Side-chain replacements in a minibinder against an NlpC/P60 domain-containing protein

The target was an NlpC/P60 domain-containing protein, represented by this sequence: MLNDYLTSVYRDCGRGELVRGRPAHDCWSLVREVRHRLYGLPLLPSFGGIHAMDKESLTAAHDQQRELMQECAPFPGAIAAVYRGRLCLHVAVVVEIEGDLAVLETRPGGPRWMRIPEFERQYTRVRYYRDRDLPIEPGRAPG

The starting design was a minibinder of 63 residues: NEPPIALSGAQRFILFLSIVALRDELEEMERSGGADPDEYRDALATYERYRRLLRRALVAAAQ

The predicted pose of the binder on its target:
Amino acid sequence: MLNDYLTSVYRDCGRGELVRGRPAHDCWSLVREVRHRLYGLPLLPSFGGIHAMDKESLTAAHDQQRELMQECAPFPGAIAAVYRGRLCLHVAVVVEIEGDLAVLETRPGGPRWMRIPEFERQYTRVRYYRDRDLPIEPGRAPG
Amino acid sequence: NEPPIALSGAQRFILFLSIVALRDELEEMERSGGADPDEYRDALATYERYRRLLRRALVAAAQ
Repeated sequence: MLNDYLTSVYRDCGRGELVRGRPAHDCWSLVREVRHRLYGLPLLPSFGGIHAMDKESLTAAHDQQRELMQECAPFPGAIAAVYRGRLCLHVAVVVEIEGDLAVLETRPGGPRWMRIPEFERQYTRVRYYRDRDLPIEPGRAPG
Repeated sequence: NEPPIALSGAQRFILFLSIVALRDELEEMERSGGADPDEYRDALATYERYRRLLRRALVAAAQ
């Protein structure tokens, strides 16, 4: 349910741990969890959970990960990436609210959402990404 | 001189997306053929620098 993410708090490096009974997320943790839990998309690496891999596997995983993402039109579960020049500054996730596409993000001020036209007016450059080889159509998470 | 500090998971992911966007920019320059050669070289150098940085951050995080 989106409400759980809308009542979450922001914490640098937050990964869903409870802070005073509310989940704590940073921008990436929110994206990672919403994609997986609401829309059934593959759970992307946390980039902090690679500790179990040896160095050769880390190198191979890094090289393969750049081939995993493809720019796309927005759809529920897509990653919305905000850029300044060649540097990504922030990530968010596309969600469906009342039949319309919106972007859900979290920042130090807490989570919020806005419809895509408003999101694109507020940020200079936005690109959307999906997994390059999605095995199923993007869709709703099963309840 | 160079920092030993690992990037956070979020920092590593947004660096990864910077790399993806640069890959796409380079591919478009190659496809269109319209890019200034100096601009292509600069984009490629930035791409390779970001890739090296991400690899260093991933190795550091594994320690």

All structures and binding effects described here were predicted by computation, and none was measured.

1. When binder Val20 was changed to Asp, the predicted verdict for binding was impairment. Valine, in the first helix, had rested against target Tyr129, whereas the mutant could not be placed on the target with confidence. A carboxylate was probably a poor substitute for a nonpolar group beside that ring, since charged groups are costly to withdraw from water. The starting sequence remained the working design.

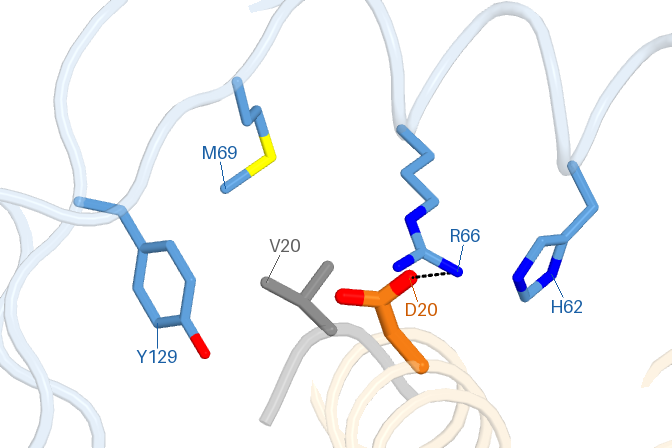
Binder Val20 to Asp with target His62, Arg66, Met69 and Tyr129, showing the old side chain in gray, the new one in orange and target residues in blue. Only one of the repeated predictions is pictured each time, with dashes for its possible hydrogen bonds; the description keeps to bonds found in a majority of the models.

2. Carrying Ser18 to Met, the binder formed a modelled interaction far weaker than that of the working design. This first-helix serine had touched target Leu87 and hydrogen-bonded to the backbone of Cys88. No reliable pose emerged with methionine, which presumably gave up that bond and needed more room than the close approach to the target backbone allowed. Serine was retained.

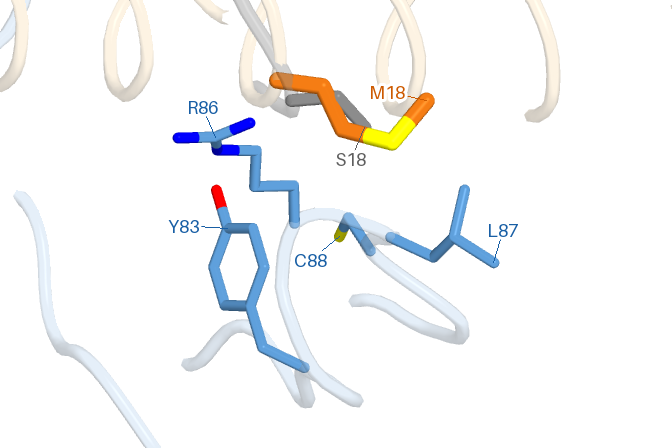
Binder Ser18 to Met, shown with target Tyr83, Arg86, Leu87 and Cys88.

3. Tyr50 to Ile, in the binder's second helix, was computed to be a probable wash. Both side chains lay against target Leu87, suggesting that an aliphatic surface served there about as well as an aromatic one. Binder Ala43 also came into contact with target Arg86, without evident benefit, and the replacement was not kept.

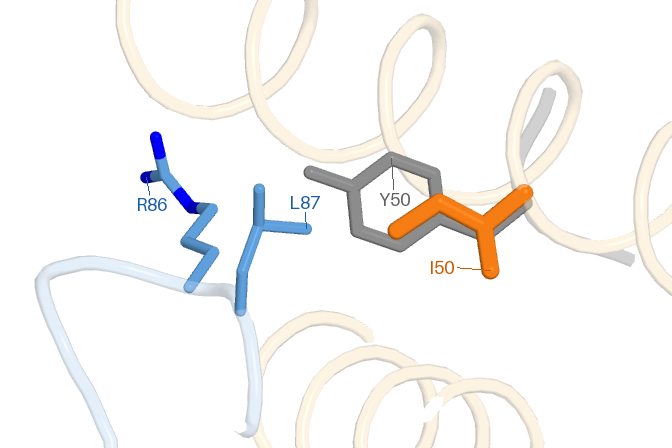
Binder Tyr50 to Ile, shown with target Arg86 and Leu87.

4. The Phe13 to Leu replacement in the first helix compromised predicted affinity for the target. The phenyl ring had been lodged among target Trp28, Leu44, Phe47, Ile79 and Val91, and the mutant gave no dependable binding geometry. Leucine is also hydrophobic, but its smaller, nonplanar side chain probably filled this pocket less completely. Phe13 stayed.

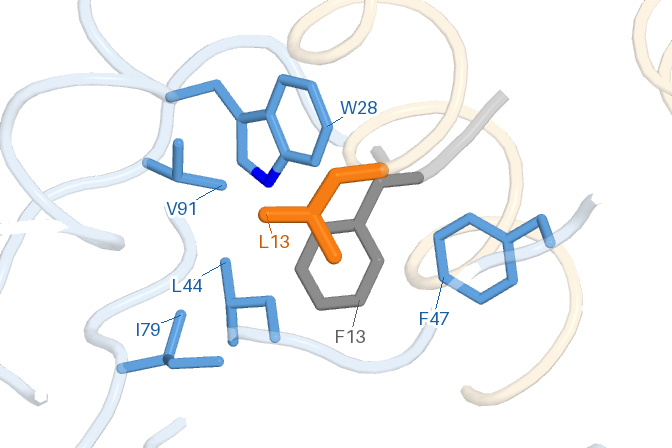
Binder Phe13 to Leu, with target Trp28, Leu44, Phe47, Ile79 and Val91.

5. In the Gly9 to Ala mutant, the predicted bond with the target was far stronger than in the working design. Glycine, in the first helix, had only grazed target Trp28, Ser46, Phe47 and Gly48, while alanine packed against Trp28 and Ser46. Nearby, binder Ala10 met target Trp28, binder Arg12 hydrogen-bonded to the backbone of target Ser46, and binder Phe13 reached target Pro45. The added methyl group plausibly filled a gap while also steadying the helix, as alanine tends to do in place of glycine. This mutant became the working design.

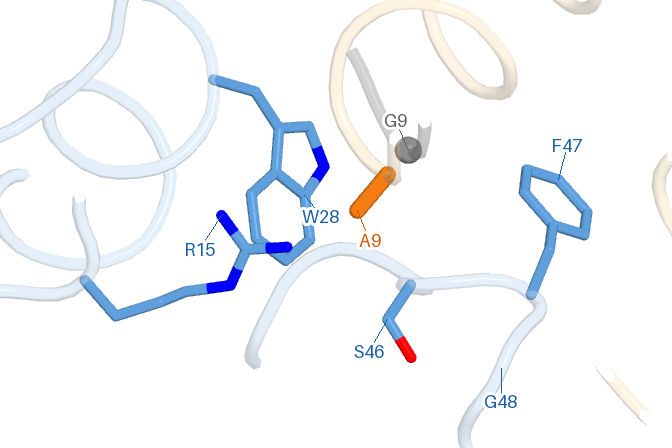
Binder Gly9 to Ala, with target Arg15, Trp28, Ser46, Phe47 and Gly48.

6. When Ala43 to Val was introduced into the second helix, the computed verdict was poorer binding. Valine pressed against target Arg86, which alanine had scarcely reached. Elsewhere, binder Arg12 gained a hydrogen bond to the backbone of target Phe47, and binder Leu58 parted from target His62. That loss, or the lower helix propensity of valine, may have outweighed the added contacts. The replacement was discarded.

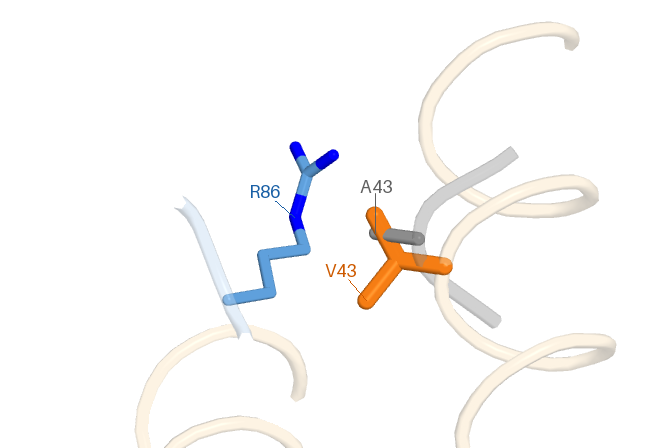
Binder Ala43 to Val, shown with target Arg86.

7. With both Leu17 to Phe and Ser18 to Asn in its first helix, the binder was predicted to interact far more weakly than the working design. Leu17 had contacted target Cys88 and Tyr129 and made a backbone hydrogen bond to Tyr83, while binder Ser18 had engaged target Leu87 and the Cys88 backbone. The mutant's position on the target was uncertain. Crowding by larger side chains would agree with the result for methionine at position 18, but the effects of the two replacements could not be separated. Neither was kept.

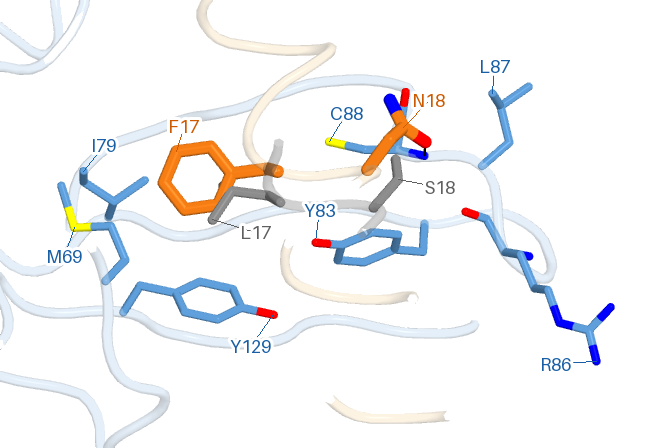
Binder Leu17 to Phe and Ser18 to Asn, with target residues including Tyr83, Leu87, Cys88 and Tyr129.

8. Glu25 to Tyr together with Leu54 to Gln amounted, in the prediction, to a probable large impairment. Glu25, in the first helix, had formed a salt bridge with target Arg86, and Leu54, in the second, had leaned on target His62. No trustworthy arrangement of the mutant complex was obtained. Removal of the charge pair, loss of nonpolar packing, or both could have been responsible, and the working design was unchanged.

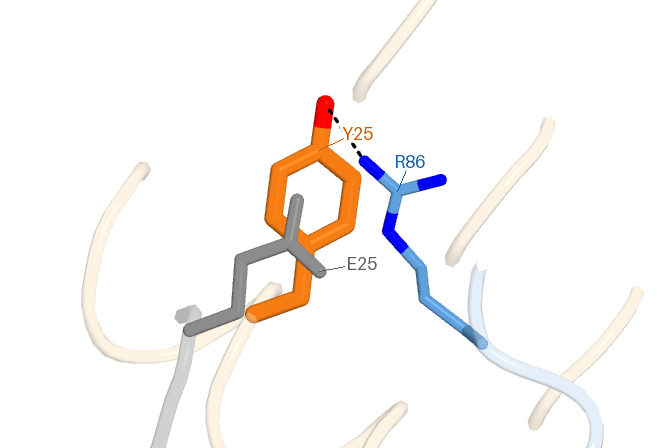
Binder Glu25 to Tyr, shown with target Arg86.

9. The paired first-helix replacements Ala10 to Gln and Glu27 to Arg boosted predicted affinity. Where alanine had touched only target Trp28, glutamine lay along Asp26, Cys27 and Trp28 and hydrogen-bonded to the backbone of Cys27 and Trp28. Binder Glu27 had lacked a steady partner, whereas arginine formed a salt bridge with target Glu67. Binder Val20 and Arg23 gained contacts with target Met69, as did binder Tyr47 with target Arg66, although binder Phe13 and Leu17 lost target Met69 and Tyr129, respectively. Either replacement could have supplied the gain, and both entered the working design.

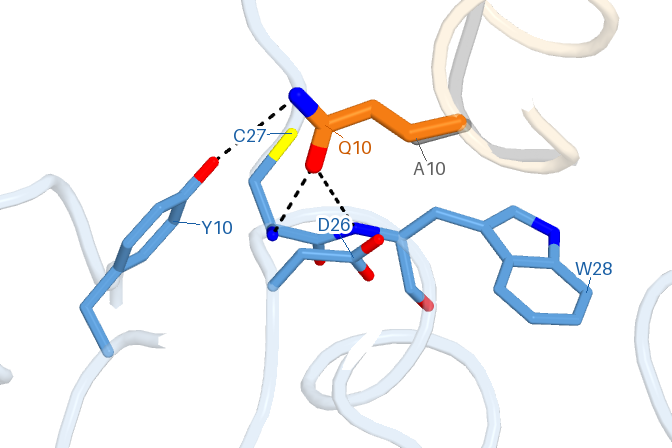
Binder Ala10 to Gln, with target Tyr10, Asp26, Cys27 and Trp28.

10. In the mutant combining Asp24 to Asn with Tyr47 to Trp, modelled binding was about as strong as in the working design. Asparagine removed a first-helix negative charge near target Glu71 and made only glancing contact there. In the second helix, tryptophan lost the hydrogen bond and packing that tyrosine had made with target Arg66, and binder Arg23 also lost its bond to that residue's backbone. Relief of repulsion may have offset these losses, or neither replacement may have mattered much. The pair was set aside.

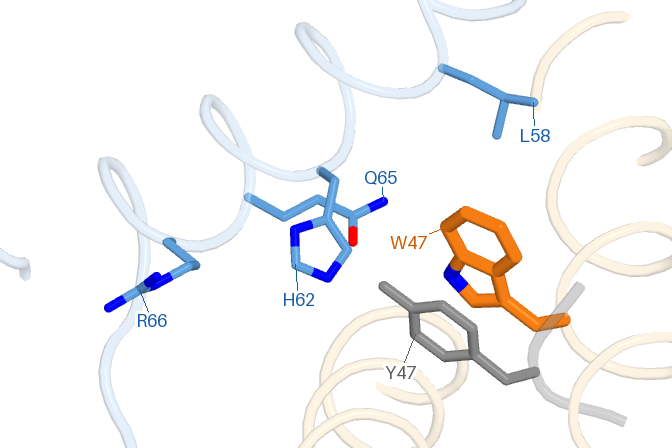
Binder Tyr47 to Trp, with target Leu58, His62, Gln65 and Arg66.

11. When Ala9 to Val was introduced, the predicted verdict was essentially no change. Alanine had by this stage rested on target Trp28 alone; valine reached Ser46 as well, while binder Tyr50 lost contact with target Leu87. The position thus appeared to accept either small nonpolar side chain, with no reward for bulk beyond a methyl group. Alanine was retained.

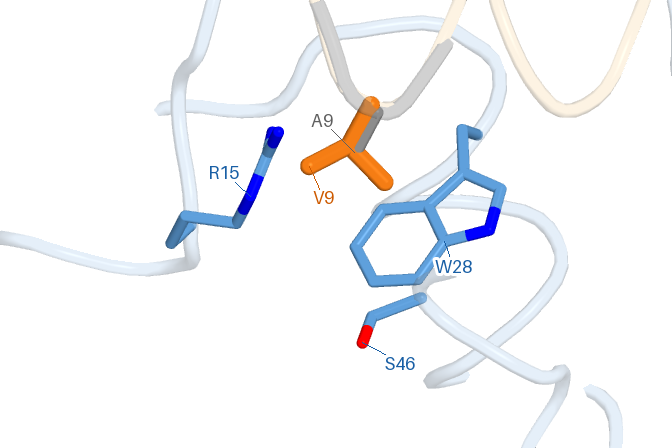
Binder Ala9 to Val, with target Arg15, Trp28 and Ser46.

12. Carrying Ile14 to Leu in the first helix, the binder formed a computed interaction stronger than that of the working design. Isoleucine had contacted only target Cys88 in that design, whereas leucine extended along the strand over Cys88, Leu89, His90 and Val91. Because the residues are isomers, the gain probably reflected shape: branching farther from the backbone may have suited both the target strand and the binder helix. Leu14 was carried forward.

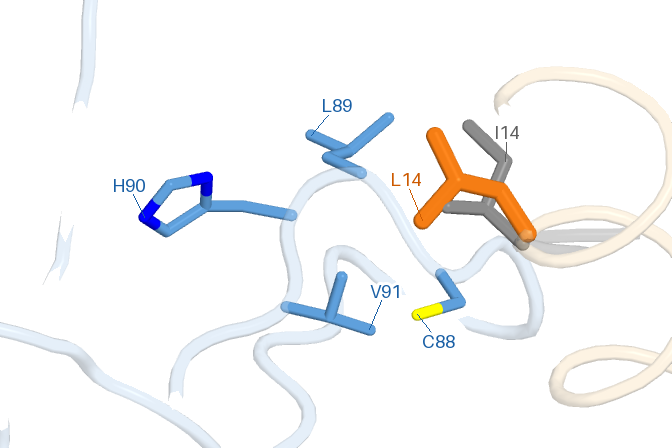
Binder Ile14 to Leu, with target Cys88, Leu89, His90 and Val91.

13. Leu54 to Val was, by prediction, probably neutral for binding. The shorter side chain still reached target His62, which may explain the tolerance. Binder Arg12 and Phe16 lost their packing against target Phe47, and binder Ile19 took over from Arg23 in packing against target Arg66, with no clear net effect. Leucine remained in place.

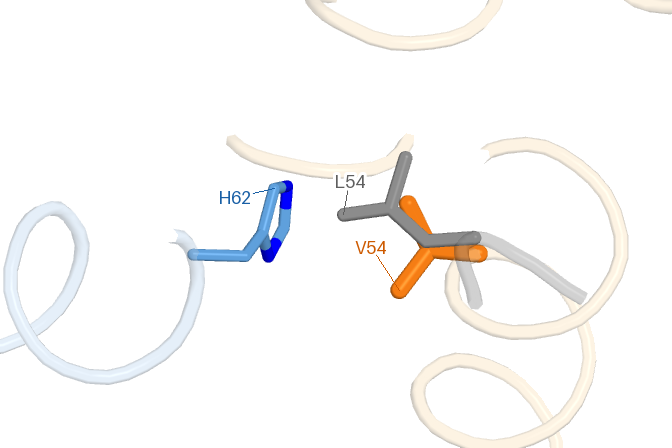
Binder Leu54 to Val, shown with target His62.

14. The reversion of Gln10 to Ala spared predicted affinity. Alanine kept the contact with target Trp28 but gave up the packing against Asp26 and Cys27 and the backbone hydrogen bonds. These interactions therefore seemed dispensable, at least with binder Leu14 present. The result hinted that binder Arg27 had contributed more to the ninth mutant, although that replacement was never examined alone. The working design kept glutamine.

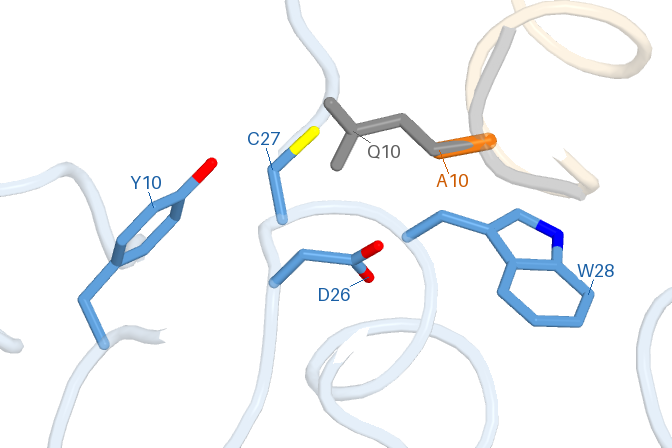
Binder Gln10 to Ala, with target Tyr10, Asp26, Cys27 and Trp28.

15. In the Leu54 to Tyr mutant, the expected bond with the target was about as strong as in the working design. Tyrosine lay against target His62, as leucine and valine had, and binder Leu17 regained contact with target Tyr129. The site seemed open enough to accept nonpolar surfaces of quite different sizes. The replacement was not adopted.

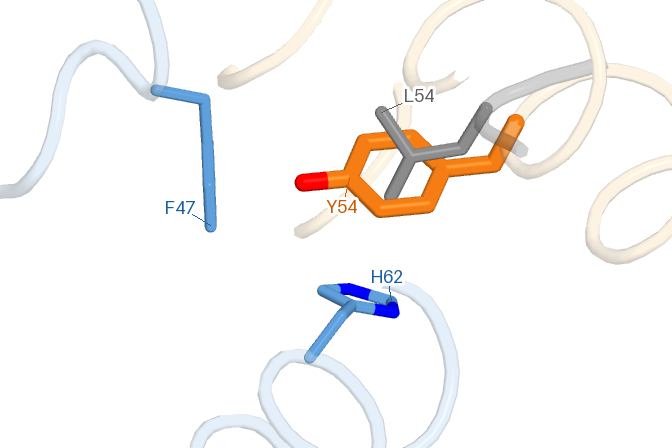
Binder Leu54 to Tyr, shown with target Phe47 and His62.

16. When Ala62 to Tyr was introduced at the end of the second helix, the computed verdict was no appreciable change. Alanine had merely brushed target Ile50, while tyrosine covered Phe47 and Gly48 and hydrogen-bonded to the backbone of Ser46 and Gly48. Binder Arg12, however, lost its contacts with target Ser46 and Phe47, so one set of interactions may simply have displaced another. Alanine was kept.

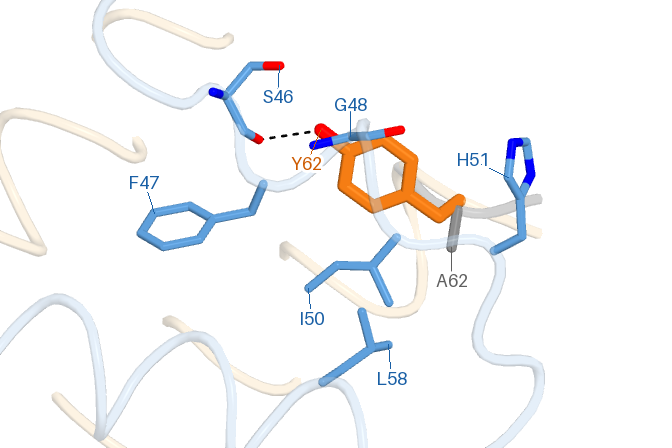
Binder Ala62 to Tyr, with target residues including Ser46, Phe47, Gly48 and Ile50.

The best design overall combined Gly9 to Ala, Ala10 to Gln, Ile14 to Leu and Glu27 to Arg. Its interface was modelled with confidence, and it was predicted to bind far better than the starting design. Its sequence was: NEPPIALSAQQRFLLFLSIVALRDELREMERSGGADPDEYRDALATYERYRRLLRRALVAAAQ

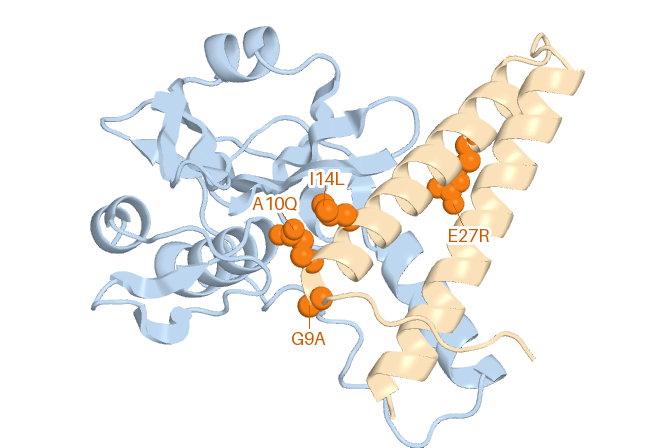
The whole final complex, with the target in pale blue, the binder in pale orange and side chains that differ from the start as orange spheres.

Taken together, the predictions favored an interface carried mainly by the binder's first helix. They preferred alanine or valine at position 9 against target Trp28, phenylalanine at 13 in the hydrophobic pocket, and leucine at 14 along the target strand from Cys88 to Val91. They also favored a small hydrogen-bonding serine at 18 and a nonpolar residue at 20. Support for leucine at 17, glutamate at 25 opposite target Arg86, and arginine at 27 opposite target Glu67 was less direct, coming from paired replacements.

Binder position 10 accepted alanine or glutamine, and positions 50 and 54 accepted aliphatic or aromatic side chains. Additional contacts from position 62 brought no predicted benefit. The choices to avoid, by these predictions, were glycine at 9, the smaller leucine at 13, greater bulk at 18, a negative charge at 20 and valine at 43.